User: The target is the bacterial Doc toxin (death on curing protein).

Target sequence: MILVWLPSADVTRYLQLDYIANDNPLAAIEQDIEIENQVDLLLEQPNMGRPGRVVTTRELVIGRTSFIVAYRIKNQRIEILRVLHGSQQWPKNMKAMLEVPKIDLQ

Starting nanobody: QVQLVETGGGLVQPGGSLRLSCTASGFTKKPYLMNWVRQAPGKGLEWLSSIYERLGIITYADSVKGRFTISRDNAKNTLYLQMNSLQPDDTAVYFCARAGVSRNVDDFEYWGQGTQVTVSS

Predicted structure:
């Protein structure tokens, strides 16, 4: 079983934590490390997340944060789809789940 | 096993510059906070700077802000501290150290052996 961070997850993870970092850099670091450590537990227990709101997905609630990580298990791969804040509008389908937000380079 | 090794220390005149290196081995690819810390003769440990590369977050102690620059070369697994405008009270043993989340030196998990920096006429 391998764990893969898809571009949609990498970018949303960055954007969520960068937003926090503007006001509280240490809190952003702490929460990014929490995401990394808790997502890595999926390698040992792929089904520890709950069944997701989008069909075929699962959701891992990241303890000590307000984040939820959407993922799927596909052909011996754990694919991390998106890092979501628990209070945000949820993606309606897999297409929205995999959508990669643009990063403003200015 | 994680191992940290500092190099680049030495004797420098006041106003001079040095660049310290910290080479890491035994790393996992997990994100972590890397730090520079120093210990002047007869004094306690002083945190100087941290870098969290994944988010591009760099912080400095007020005592070195503007004079010291932390950076990292991920390809070489090497952490740097560029030290400019050195003064005699910068004389110390300089350590690199790894922590999970804390800048509190009591919470640092891995330490190098240190490199001596002496600023003297």

All structures and binding effects here are computed estimates that would need confirming by experiment.

With each chain numbered sequentially, what does P31G+R54Q+G100E do to the nanobody?

Expert: It is predicted to bind more weakly than the start. Binder R54 loses its salt bridge to target D32, and G31 lacks proline's contact with target E36. The new E100 only grazes the target, while binder K30 loses its salt bridge to target D40.

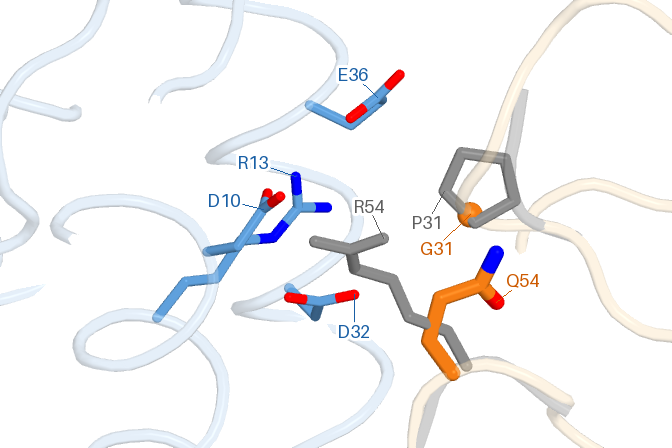
R54Q and P31G near target D10, R13, D32 and E36, with old side chains gray, new ones orange and target residues blue. In every panel, a dashed line is a polar contact in that particular model; only those that persist from model to model count as bonds in the text.

User: What about R54G+L55V+V101I?

Expert: This is predicted to be very damaging relative to the start. Originally, binder R54 pairs with target D32, L55 rests against target L17, A28 and D32, and V101 meets target E30 and I33. The variant cannot be placed reliably, so it is only an inference that shortening the two CDR2 side chains removes needed support.

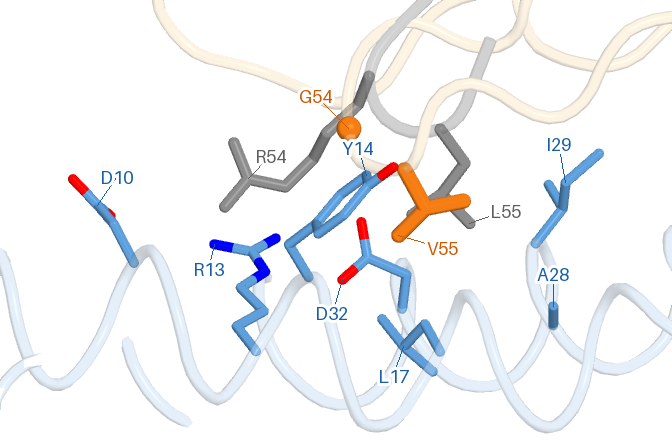
L55V and R54G near target R13, L17, A28 and D32.

User: And P31K+I57Y+V101I?

Expert: Predicted affinity is lower than for the start. Binder K31 forms salt bridges with target E36 and D40, but neighboring K30 loses its own to D40. Y57 adds target L26 to isoleucine's contacts with P25 and I29, while I101 loses most of valine's packing. The new contacts apparently fail to repay those displaced.

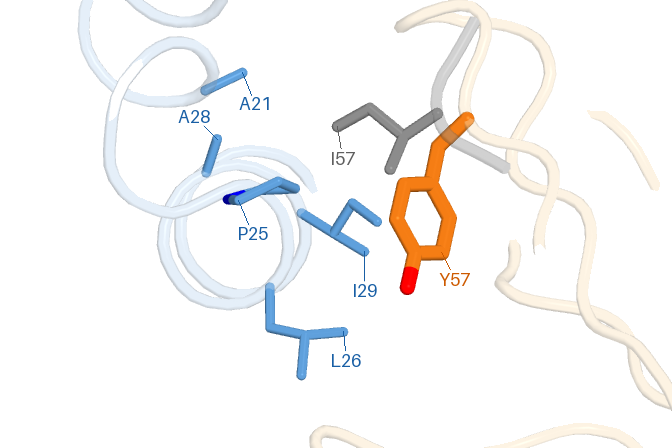
I57Y beside target P25, L26 and I29.

User: How does L33F fare?

Expert: It is predicted to stabilize the complex and becomes the best design so far. In CDR1, leucine only brushes target I29, whereas phenylalanine sits against it. The larger ring plausibly covers this hydrophobic side chain better, although binder V101 loses contact with target E30.

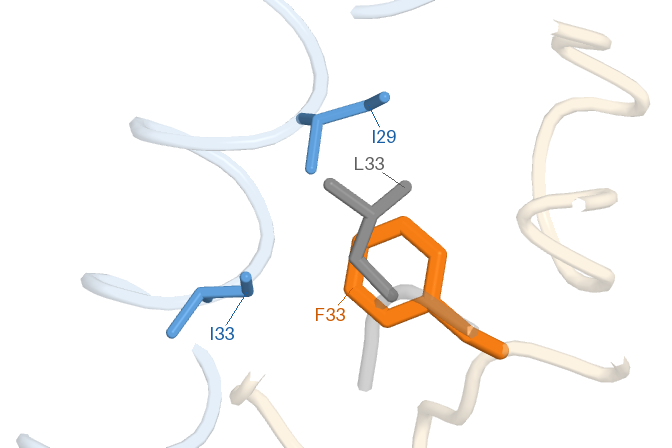
L33F beside target I29 and I33.

User: With F33 carried forward, what does V101A do?

Expert: It is predicted to be tolerated, with little change, and is not kept. Both side chains contact target I33 from CDR3, suggesting that valine's extra methyl groups add little here.

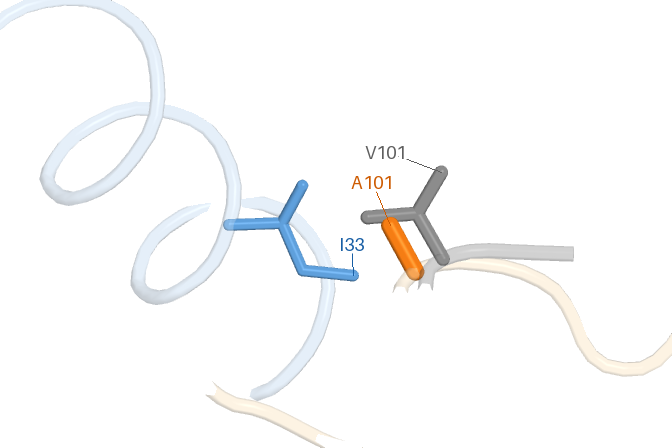
V101A beside target I33.

User: What happens with K30R+I57Y+V101E?

Expert: The design is predicted to bind more weakly than L33F alone. Binder R30 lacks lysine's salt bridges to target E36 and D40, and Y57 contacts target A21 instead of P25 and I29. E101 only skims target I33, a hydrophobic residue likely to suit valine better than a carboxylate.

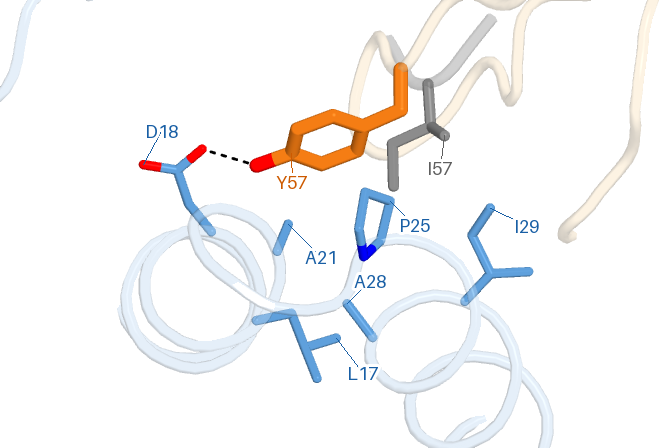
I57Y near target A21, P25 and I29.

User: What about P31A?

Expert: Predicted affinity is essentially unchanged, so proline stays. Alanine gives up the contact with target E36, and binder K30 loses its bridge to target D40. Binder Y32 may compensate by meeting target I33 and E36 and hydrogen bonding to N37.

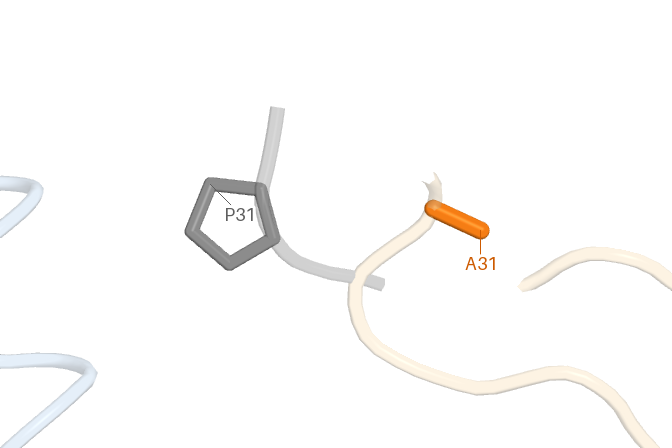
P31A, with the old binder laid onto the new pose and no target residue close enough to draw.

User: And Y52E?

Expert: It is predicted to destabilize the complex severely. In the L33F design, this CDR2 tyrosine lies across target I29, D32 and I33 and hydrogen bonds to D32. The variant has no dependable binding mode, probably because glutamate removes the ring and brings negative charge toward an aspartate.

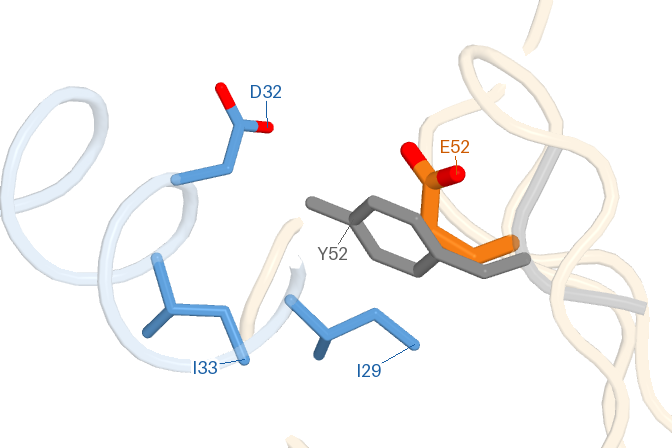
Y52E beside target I29, D32 and I33.

User: How does Y52L+R54Q+L55G compare?

Expert: Predicted affinity is far lower than for L33F alone, and the model finds no convincing arrangement. The substitutions remove the binder's hydroxyl and positive charge facing target D32, along with the leucine against target Y14, L17 and A28. Their individual costs cannot be separated.

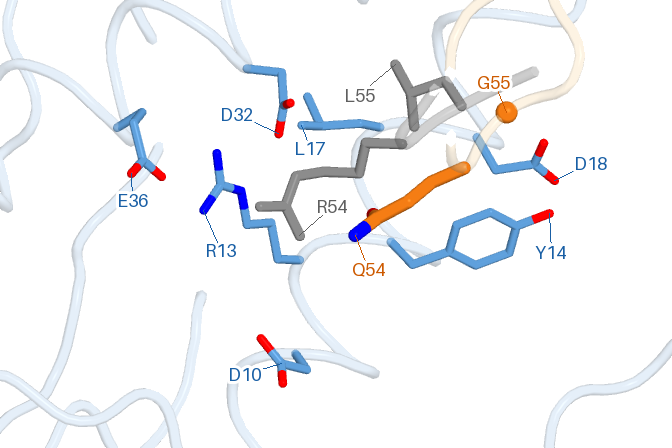
R54Q and L55G laid onto the earlier design's pose, near target R13, Y14, L17 and D32.

User: What does P31L+Y52F+I57F do?

Expert: It is predicted to be highly damaging, leaving L33F the best design so far. Binder F52 cannot make tyrosine's hydrogen bond to target D32. Bulkier residues may also fit poorly where P31 meets target E36 and I57 meets target P25 and I29, but the variant's placement is too uncertain to tell.

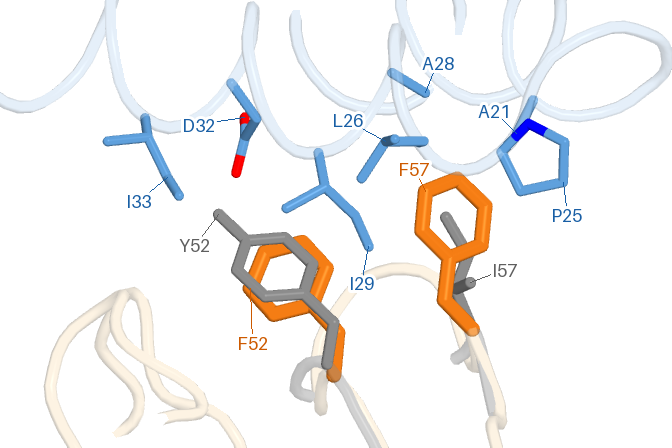
I57F and Y52F laid onto the earlier design's pose, near target P25, I29, D32 and I33.

User: What about K30R+N104D+E109D?

Expert: This combination is predicted to be advantageous and joins F33 in the best design so far. Binder R30 keeps lysine's salt bridges to target E36 and D40, while CDR3 positions 104 and 109 make no lasting target contact before or after. The contacts do not explain the gain.

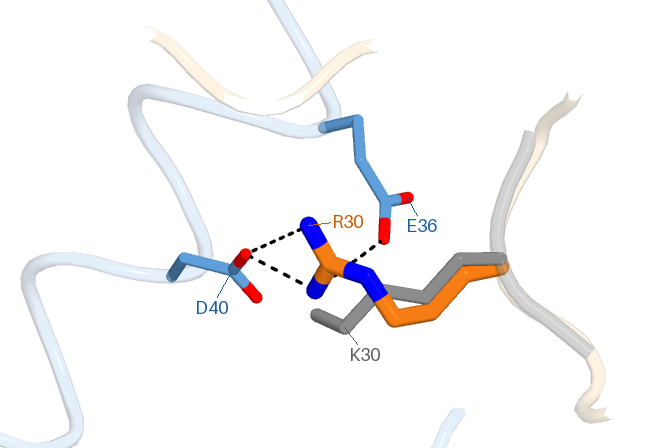
K30R beside target E36 and D40.

User: From there, what does P31A+F33T+V101A do?

Expert: The design is predicted to bind more tightly, and all three substitutions are kept. Binder A31 touches target I33 as well as E36, A101 shifts from target I33 to I29 and E30, and T33 retains little of phenylalanine's contact with I29. Binder K29 gains a hydrogen bond to target N37, while R30 trades its bridge to target D40 for one to D10 and lies against target W5.

Smaller side chains may let CDR1 settle differently. Neither alanine helps alone in the earlier L33F design, so no single substitution can take the credit.

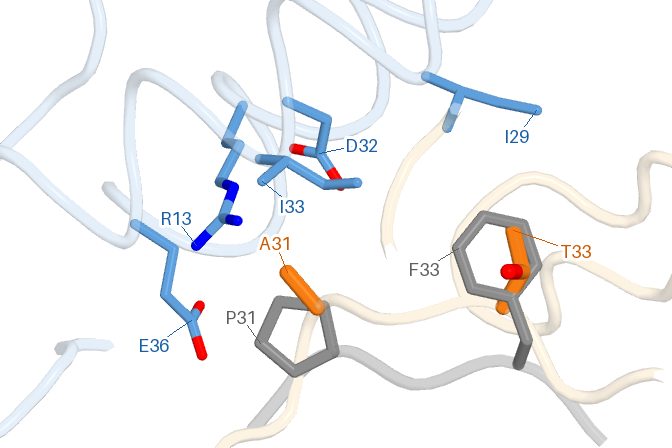
P31A and F33T near target I29, I33 and E36.

User: And A101T?

Expert: Predicted affinity is lower, so alanine stays. Both residues contact target I29 and E30, which leaves the drop unexplained. Threonine's branched, polar side chain may simply fit less comfortably.

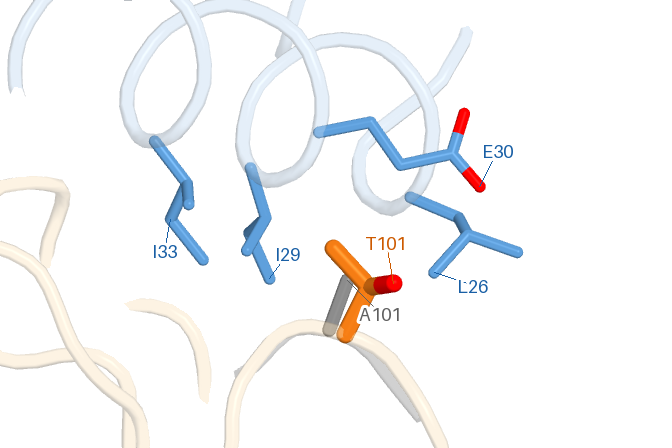
A101T near target L26, I29, E30 and I33.

User: How does R30K+A31P+A101V fare?

Expert: Restoring these starting residues is predicted to destabilize the complex greatly. Binder K30 only grazes target D40, losing arginine's contacts with W5, D10 and E36. P31 loses target I33, V101 loses target I29, and binder K29 no longer bonds to target N37. The CDR1 arrangement seems to depend on one or more of the replaced residues.

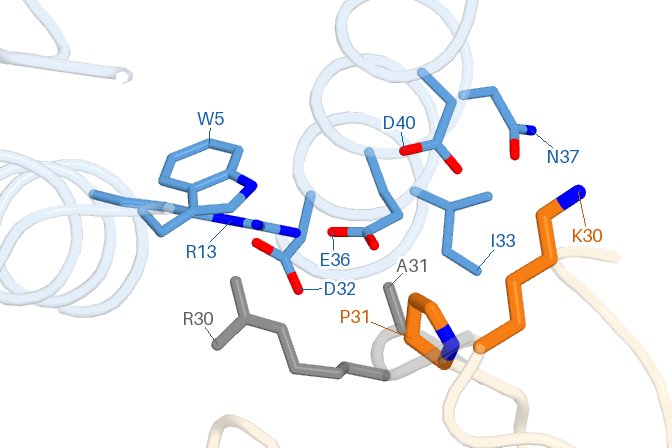
R30K and A31P near target W5, I33, E36, N37 and D40.

User: What happens with A31Y?

Expert: It is predicted to bind much more weakly than the best design so far. Tyrosine keeps target E36 but loses I33, and binder K29 and R30 lose target N37, W5 and D10. The large ring probably displaces CDR1, a cost that new contacts from binder T33, L55 and R103 do not offset.

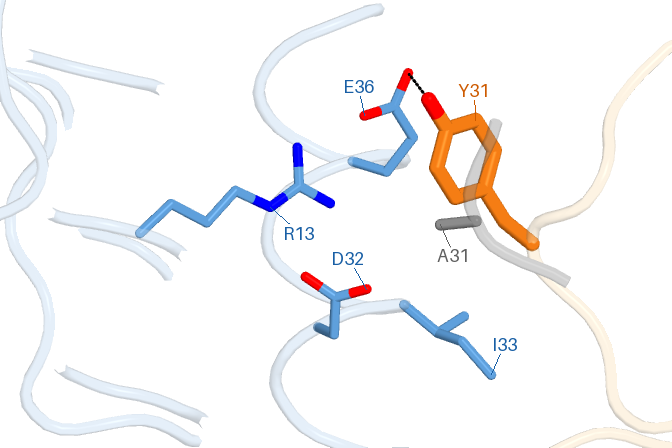
A31Y near target R13, D32, I33 and E36.

User: And L55F?

Expert: This substitution is predicted to be strongly damaging. Phenylalanine keeps leucine's contacts with target Y14 and L17 but exchanges A28 for D32. Although binder R54 gains a salt bridge to target E36, K29 and R30 again lose target N37, W5 and D10. Extra bulk in CDR2 may shift the nanobody enough to disturb CDR1.

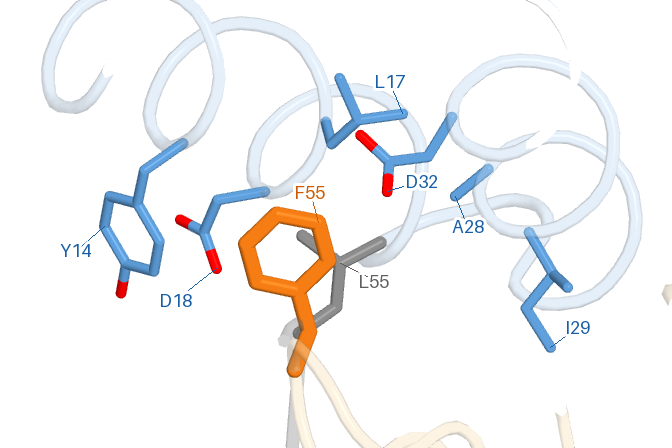
L55F near target Y14, L17, A28 and D32.

User: Which design is best overall?

Expert: It is the one produced by P31A+F33T+V101A, with predicted affinity far higher than the start and a confidently modelled interface. Relative to the starting nanobody, it carries K30R+P31A+L33T+V101A+N104D+E109D.

Final sequence: QVQLVETGGGLVQPGGSLRLSCTASGFTKRAYTMNWVRQAPGKGLEWLSSIYERLGIITYADSVKGRFTISRDNAKNTLYLQMNSLQPDDTAVYFCARAGASRDVDDFDYWGQGTQVTVSS

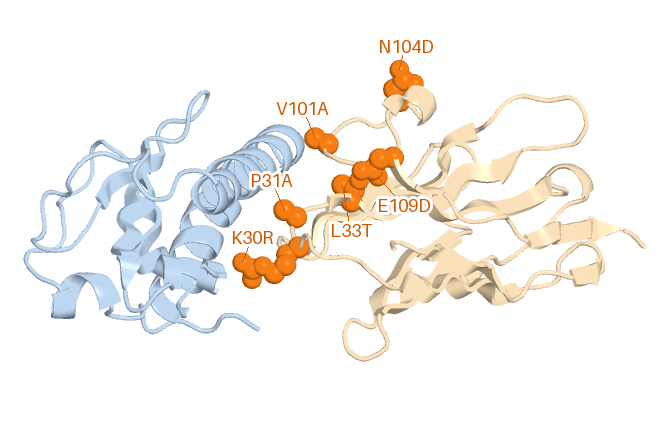
The final complex, with the target pale blue, the binder pale orange and side chains that differ from the start as orange spheres.

User: What does this target want from a binder?

Expert: The predictions favor keeping CDR2 intact against the target's helices. That means tyrosine at 52 to cover target I29 and I33 and bond to D32, arginine at 54 to pair with that same aspartate, and aliphatic L55 and I57 for the nearby hydrophobic surface.

In CDR1, they favor K29 reaching target N37 and arginine at 30 reaching target W5 and D10, together with small residues at binder positions 31 and 33 and alanine at 101 in CDR3. Context matters, since phenylalanine at 33 is favorable in the starting design.

They argue against glutamate at 52, tyrosine at 31, phenylalanine at 55 and threonine at 101. Designs that lose R54 or put an aromatic ring at 57 also fare worse, though always alongside other substitutions. An added contact is worth little if it costs the neighboring loops their fit.